Reading a Nanobody's Interface on a Glyoxalase

The surface in question is a patch of a glyoxalase from Myxococcia, where helix faces, strand edges and connecting loops meet. It mixes greasy spots with charged ones, so a binder has to satisfy both. The binder is a nanobody, a single antibody domain that reaches its target mainly through three loops, CDR1, CDR2 and CDR3. Structures and outcomes alike are computed: a model predicts each complex and judges its interface, and nothing here is measured.

Target, glyoxalase: MIEHVSLRCSDSKASRRFYERALKPLGYRCDMKYGDSFGFKDEAGRHDFWVTAGKVGTPTHVAFLAPSKAAIDAFHAAALKEGGKDNGEPGPREGYAAYAAFAFDLDGNNVEAVLWESAPAASGRKRPAAAGKRKKKVARR

Starting nanobody: QVQLQESGGGLVQAGGSLRLSCAVSGITVSESGMYWYRQAPGKQRELVAIIYRSGSTFYADSAKGRFTISRDNTKNTVYLQMDNLKPEDTAVYYCNAFYQRRSYWGQGTQVTVSS

Computed backbone of the complex, before any changes:
Amino acid sequence: MIEHVSLRCSDSKASRRFYERALKPLGYRCDMKYGDSFGFKDEAGRHDFWVTAGKVGTPTHVAFLAPSKAAIDAFHAAALKEGGKDNGEPGPREGYAAYAAFAFDLDGNNVEAVLWESAPAASGRKRPAAAGKRKKKVARR
Amino acid sequence: QVQLQESGGGLVQAGGSLRLSCAVSGITVSESGMYWYRQAPGKQRELVAIIYRSGSTFYADSAKGRFTISRDNTKNTVYLQMDNLKPEDTAVYYCNAFYQRRSYWGQGTQVTVSS
Repeated sequence: MIEHVSLRCSDSKASRRFYERALKPLGYRCDMKYGDSFGFKDEAGRHDFWVTAGKVGTPTHVAFLAPSKAAIDAFHAAALKEGGKDNGEPGPREGYAAYAAFAFDLDGNNVEAVLWESAPAASGRKRPAAAGKRKKKVARR
Repeated sequence: QVQLQESGGGLVQAGGSLRLSCAVSGITVSESGMYWYRQAPGKQRELVAIIYRSGSTFYADSAKGRFTISRDNTKNTVYLQMDNLKPEDTAVYYCNAFYQRRSYWGQGTQVTVSS
């Protein structure tokens, strides 16, 4: 289990607003500030996601579990409303028993919301970054 | 080739209504999310409305309760019904689709709301 993730951002206030709006459908709240860092609490009360001001490096990928397909649709819509860029509309993902959506945050990090559908006993295949990479390389620049 | 063509913009008095159309070719509107954006002079382009493949719709806060996105699959066309227009709605309105890892944009249609 990952205990927490901290993303560097070029503007922590703007990234706070982006993630507050995008992660709200997933049950997150931003309720902690520590210097230039903002902490997000999940429904279980864990502060497992942070954004902090700093020099931004190579963009990364973060995926959040979602409670429903409707929550994933709302996540993607909120990300676009807050200035994120489309990287994969909500929908079923072929070859994986998942419903997912992808958006770039304000610093180009690939942010995903995912719901694993009813899994057979062989579930647990890694979700490849290739779906997000393929879309990033072709459409955005 | 994917092409998007907006129409239906114009000059309207505050409180009035307009219906924007986006004629789509090269993709089927029911198989992709379709989006409306707008850009006012000196401002960044902003999302106005979404209709997803599922038919779910989402709106910017400034558009909620006044604007309605819809689609007509037989005409392969997306609409934005804009009611109770305000001067702050003055902008160029763009139709947008994301398809096969690419973003497609129309050329835009001007909406001007006079007070």

Residues are numbered sequentially along each chain as shown, not by an antibody scheme. On the target, the helices offer Asp73, Ala74, His76, Ala77, Leu80 and Lys81, while Asp86, Glu89 and Pro90 lie close by. In the modelled starting complex, the binder's CDR2 does much of the work. Tyr52 lies against Asp73, His76, Ala77 and Pro90 and hydrogen-bonds with its side chain, and Phe58 covers Asp73, Ala74 and Ala77. From CDR1, Tyr35 rests on Leu80 and hydrogen-bonds to Asp86, while the backbone of Gly33 hydrogen-bonds to Glu89. In CDR3, Phe98 meets Asp86 and Asn87.

Each variant below changes the working design, meaning the best design so far. Try to guess each result before reading on.

1. What does methionine in place of Ser103, in the binder's CDR3, do to the starting design? Prediction: the variant ranks far worse, and the working design stays as it is. Ser103 has no steady contact with the target, so no lost contact accounts for the drop. With methionine, the model finds no dependable placement on the target at all. Perhaps the longer, greasier side chain disturbs the loop, but the contacts do not show it.

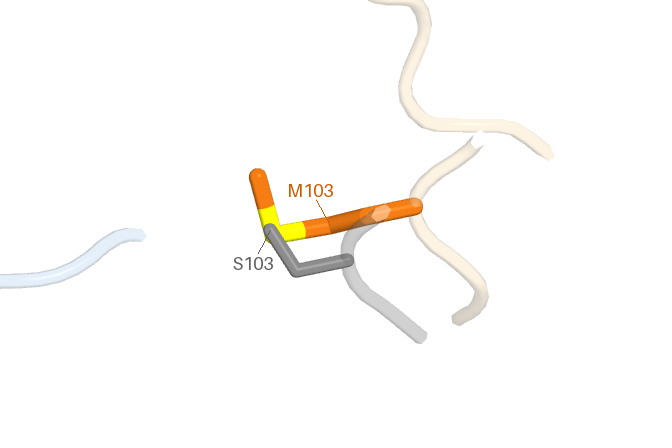
Methionine in place of the binder's Ser103, with the old side chain gray and the new one orange; target residues are blue in these views, but none is close enough to be drawn here. Throughout, dashed lines are the polar contacts of just the one model drawn; a bond that most other predictions lack is treated as absent in the text.

2. What if the mutation is glycine in place of Phe98, also in CDR3? Prediction: affinity is higher, and this variant becomes the working design. The aromatic ring had rested against the target's Asp86 and Asn87; glycine makes only slight contact with Glu89, and the whole pose shifts. A likely reason is that a large greasy ring is poorly matched to such a polar, acidic patch, so giving it up costs little.

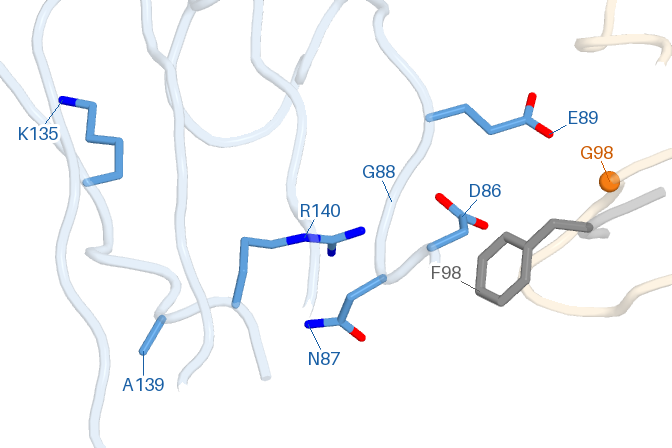
Glycine in place of the binder's Phe98, with the target's Asp86, Asn87, Gly88, Glu89, Lys135, Ala139 and Arg140 drawn.

3. Still in CDR3, how does glutamine in place of Arg102 fare? Prediction: the variant ranks better, and the mutation is carried forward. Neither the arginine nor the glutamine has a steady contact with the target. The change removes a positive charge while keeping a polar side chain, but the contacts do not explain why that helps.

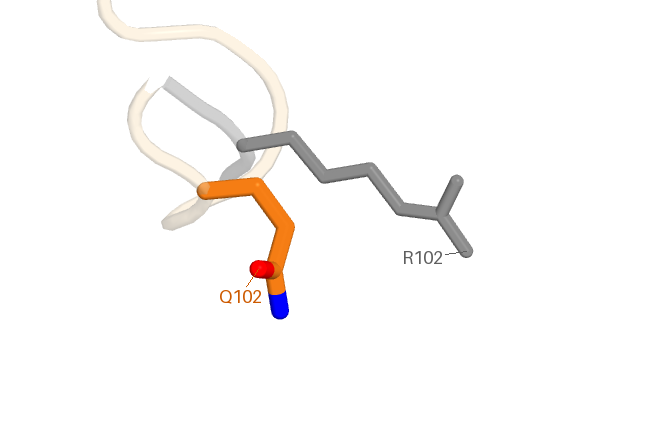
Glutamine in place of the binder's Arg102, with no target residue close enough to be drawn.

4. Moving to CDR2, what follows from aspartate in place of Phe58? Prediction: the modelled interaction becomes far weaker, and the mutation is dropped. In the working design, the Phe58 ring covers the target's Asp73, Ala74 and Ala77. With aspartate, no reliable pose emerges. The likely problem is that a small acid cannot replace the ring's greasy contact with the two alanines.

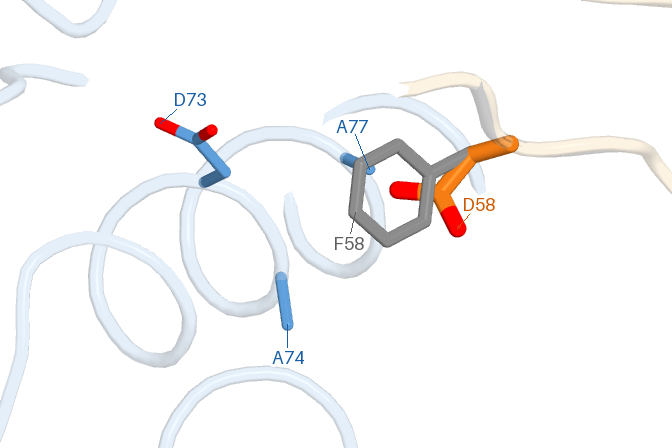
Aspartate in place of the binder's Phe58, laid onto the earlier design's pose, with the target's Asp73, Ala74 and Ala77 drawn.

5. Would tyrosine in place of Ser32, in CDR1, find something useful to hold? Prediction: no, the variant falls far behind the working design, which is kept. Ser32 only grazes the target's Glu89, and the tyrosine variant has no trustworthy placement. Size is the plausible culprit: a bulky ring may not fit where a small serine sits.

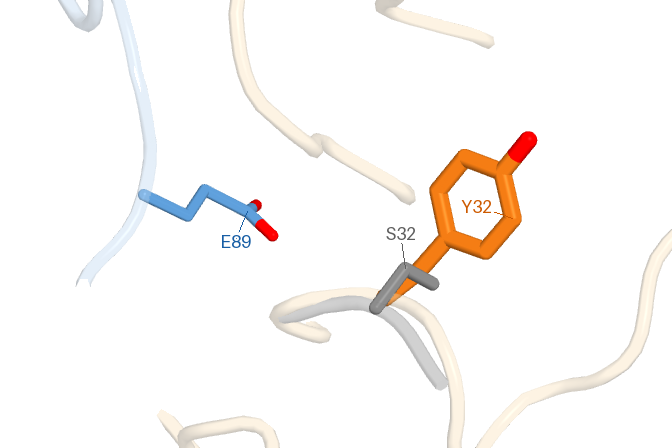
Tyrosine in place of the binder's Ser32, laid onto the earlier design's pose, with the target's Glu89 drawn.

6. Can methionine stand in for Arg53, in CDR2? Prediction: affinity is much lower, and Arg53 remains. The arginine makes only light contact with the target's Pro90 and Pro92, yet the methionine variant loses any well-defined pose. Methionine is also long but carries no charge, which suggests that the positive charge matters here. Such slight contacts cannot settle the point.

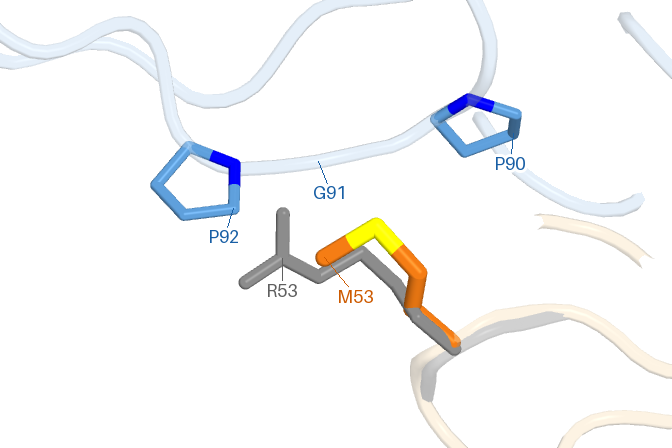
Methionine in place of the binder's Arg53, laid onto the earlier design's pose, with the target's Pro90, Gly91 and Pro92 drawn.

7. What becomes of the interface with valine in place of Tyr52, at the centre of CDR2's contacts? Prediction: the variant is far worse, so the working design does not change. Tyr52 touches the target's Asp73, His76, Ala77 and Pro90, and its side chain hydrogen-bonds to His76 and to the backbone of Ala77. Valine leaves the model without a convincing complex. It is smaller, and its side chain cannot form hydrogen bonds, so it probably cannot cover for the tyrosine.

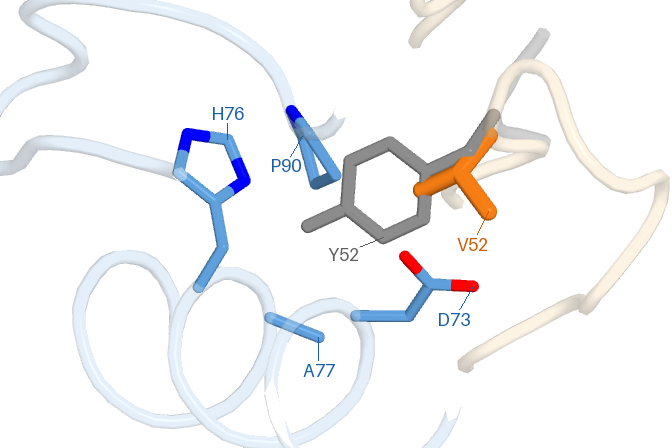
Valine in place of the binder's Tyr52, with the target's Asp73, His76, Ala77 and Pro90 drawn.

8. How does the working design respond to aspartate in place of Tyr35, in CDR1? Prediction: badly, with a large loss of affinity, and the tyrosine stays. In the current pose, Tyr35 rests on the target's Leu80 and Glu89 and hydrogen-bonds to Glu89. The aspartate variant yields no settled pose. Aspartate brings a negative charge towards an acidic residue, which is a reasonable explanation for the failure.

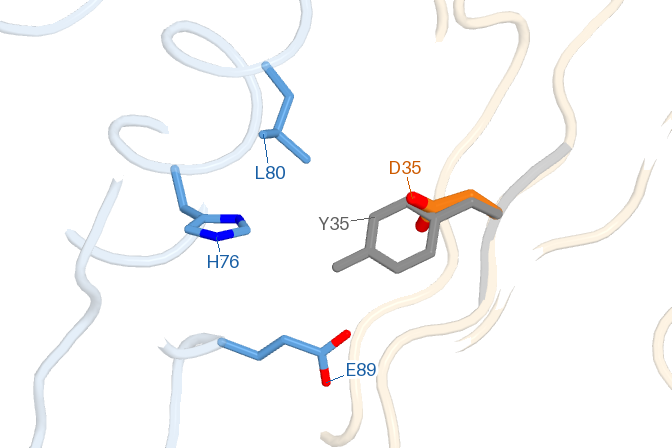
Aspartate in place of the binder's Tyr35, laid onto the earlier design's pose, with the target's His76, Leu80 and Glu89 drawn.

9. Is aspartate in place of Ser54, in CDR2, a gentler change? Prediction: it is not; the variant ranks far worse and is set aside. Ser54 hydrogen-bonds to the target's Asp73, whereas the variant has no pose the model can stand behind. Two acids facing each other would tend to repel, and that is the likeliest reading.

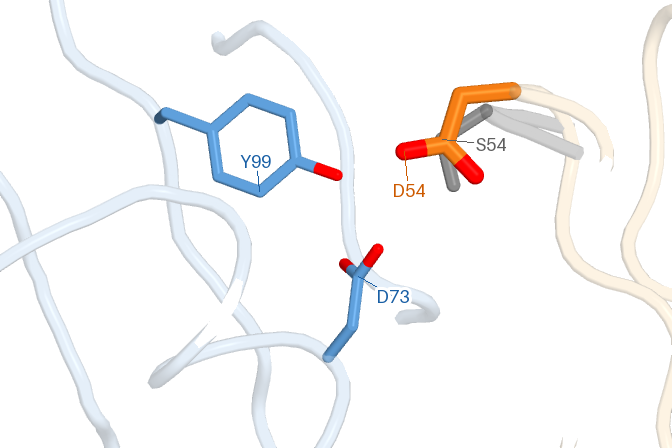
Aspartate in place of the binder's Ser54, laid onto the earlier design's pose, with the target's Asp73 and Tyr99 drawn.

10. Position 98 in CDR3 now holds glycine. What does lysine in place of Gly98 bring? Prediction: the modelled interaction gets stronger, and the lysine variant is the new working design. Where glycine had only slight contact with the target's Glu89, lysine lies against both Asp86 and Glu89. A positive side chain beside two acids is a sensible match of charge, and it fits the earlier gain from removing the greasy ring.

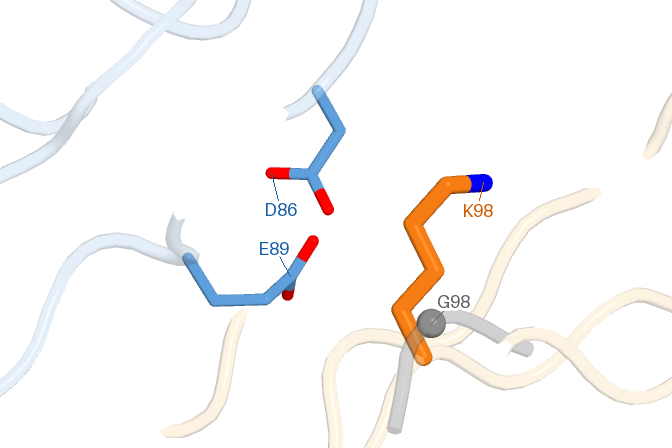
Lysine in place of the binder's Gly98, with the target's Asp86 and Glu89 drawn.

11. Ser32 in CDR1 comes up again: what about alanine in its place? Prediction: the ranking hardly moves, and the working design is retained. Neither serine nor alanine has a steady contact with the target in this comparison. The neighbouring Gly33 loses its backbone hydrogen bond to Glu89, yet the overall prediction barely registers it. Alanine is as small as serine, which may be why it is tolerated where tyrosine is not.

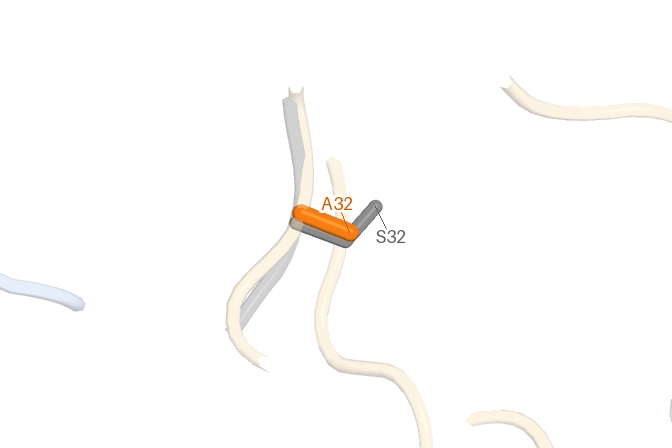
Alanine in place of the binder's Ser32, with no target residue close enough to be drawn.

12. Next door, what does serine in place of Gly33 do? Prediction: affinity is about level with the working design, which is not replaced. Gly33's backbone hydrogen bond to the target's Glu89 gives way to contact between Ser33 and the same residue. Elsewhere, the binder's Lys98 gains a salt bridge with Asp86, but Tyr35 loses its contacts with Leu80 and Glu89, and the binder's Arg101 comes near the target's Arg93, which has the same charge. These gains and losses may roughly cancel.

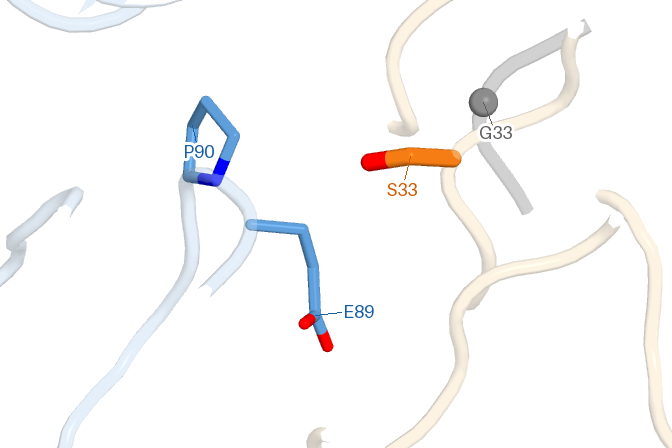
Serine in place of the binder's Gly33, with the target's Glu89 and Pro90 drawn.

13. And histidine in place of Gly33? Prediction: this variant ranks far worse, and glycine is kept. The glycine's backbone hydrogen bond to Glu89 belongs to a pose that the model can no longer recover with confidence. Since small serine is tolerated here, the bulk of the histidine ring is the likely obstacle.

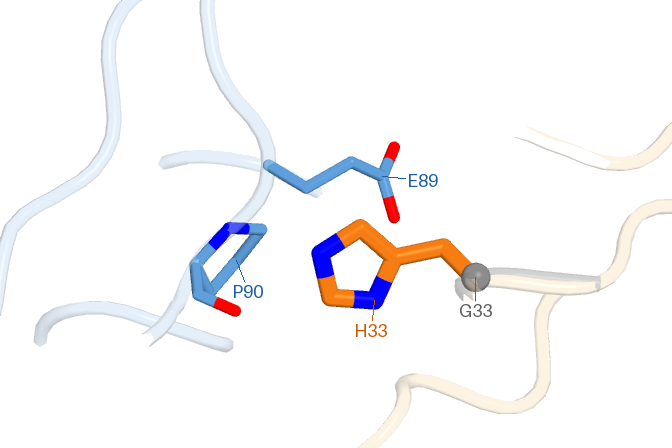
Histidine in place of the binder's Gly33, laid onto the earlier design's pose, with the target's Glu89 and Pro90 drawn.

14. What about proline in place of Tyr59, at the end of CDR2? Prediction: the variant ranks better and becomes the working design. The backbone hydrogen bond from position 59 to the target's Lys81 survives, so the tyrosine side chain is not needed for it. Meanwhile, the binder's Lys64 no longer sits close to Lys81, and Lys98 gives up its contact with Glu89 while still meeting Asp86. Easing the repulsion between two lysines may contribute to the gain.

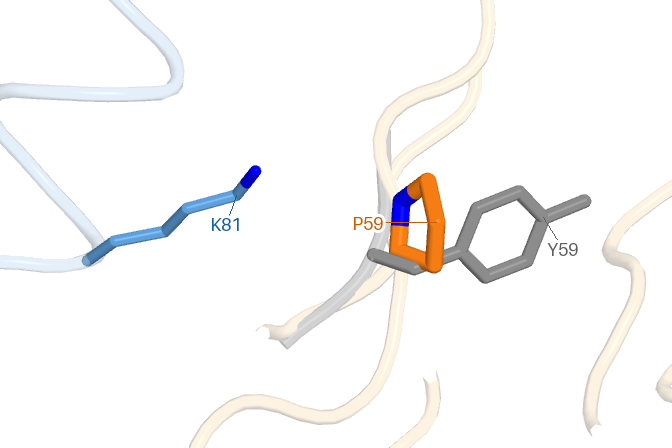
Proline in place of the binder's Tyr59, with the target's Lys81 drawn.

15. Finally, what does glutamate in place of Arg53 do in CDR2? Prediction: affinity drops sharply, and the working design stands. Arginine's light contact with the target's Pro90 and Pro92 disappears, and the pose shifts. Lys98 regains contact with Glu89, but Pro59 loses its backbone hydrogen bond to Lys81. Methionine also fails at this position, so losing the positive charge is a plausible common cause, though not a proven one.

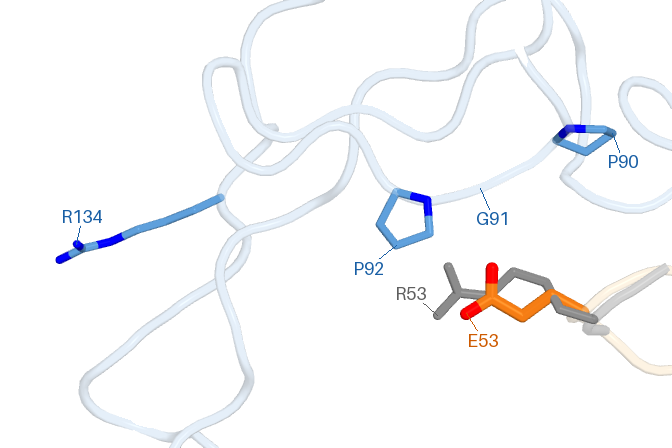
Glutamate in place of the binder's Arg53, with the target's Pro90, Gly91, Pro92 and Arg134 drawn.

The overall best is therefore the variant from paragraph 14. It differs from the starting nanobody by lysine in place of Phe98, glutamine in place of Arg102 and proline in place of Tyr59, and it is predicted to bind far better than the start.

Final nanobody: QVQLQESGGGLVQAGGSLRLSCAVSGITVSESGMYWYRQAPGKQRELVAIIYRSGSTFPADSAKGRFTISRDNTKNTVYLQMDNLKPEDTAVYYCNAKYQRQSYWGQGTQVTVSS

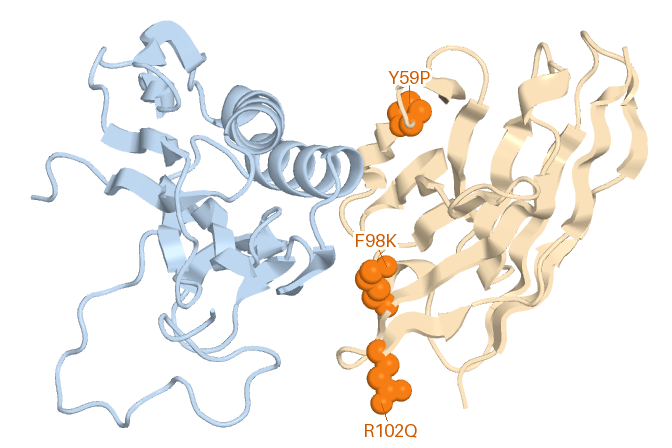
The whole final complex, with the target pale blue, the binder pale orange, and the side chains that differ from the start shown as orange spheres.

What does this target want from a binder? The predictions favor keeping CDR2 as the core of the interface. Position 52 calls for an aromatic side chain that can also hydrogen-bond, as tyrosine does with His76 and Ala77; valine falls short. Position 58 favors a greasy ring over Ala74 and Ala77, and aspartate fails there. Position 54 suits a small, neutral, polar residue beside Asp73, not an acid. Position 53 seems to need its arginine, since both methionine and glutamate fail, though its contacts are too slight to say why with certainty. At position 59, proline is favored over tyrosine, and the backbone bond to Lys81 persists.

In CDR1, tyrosine at position 35 serves Leu80 and Glu89, where aspartate does not. Positions 32 and 33 favor small residues: alanine and serine, respectively, change little, while tyrosine and histidine cost a great deal. In CDR3, position 98 faces an acidic patch, and the predictions rank lysine above glycine and glycine above phenylalanine. Positions 102 and 103 lack steady contacts, yet glutamine helps at the first and methionine hurts at the second, so a residue away from the target is not necessarily free to change.

The broad advice is to match greasy rings to the alanines and Leu80, offer positive charge to Asp86 and Glu89, and avoid placing acids against the target's own acids or bulk where the binder has only a small residue.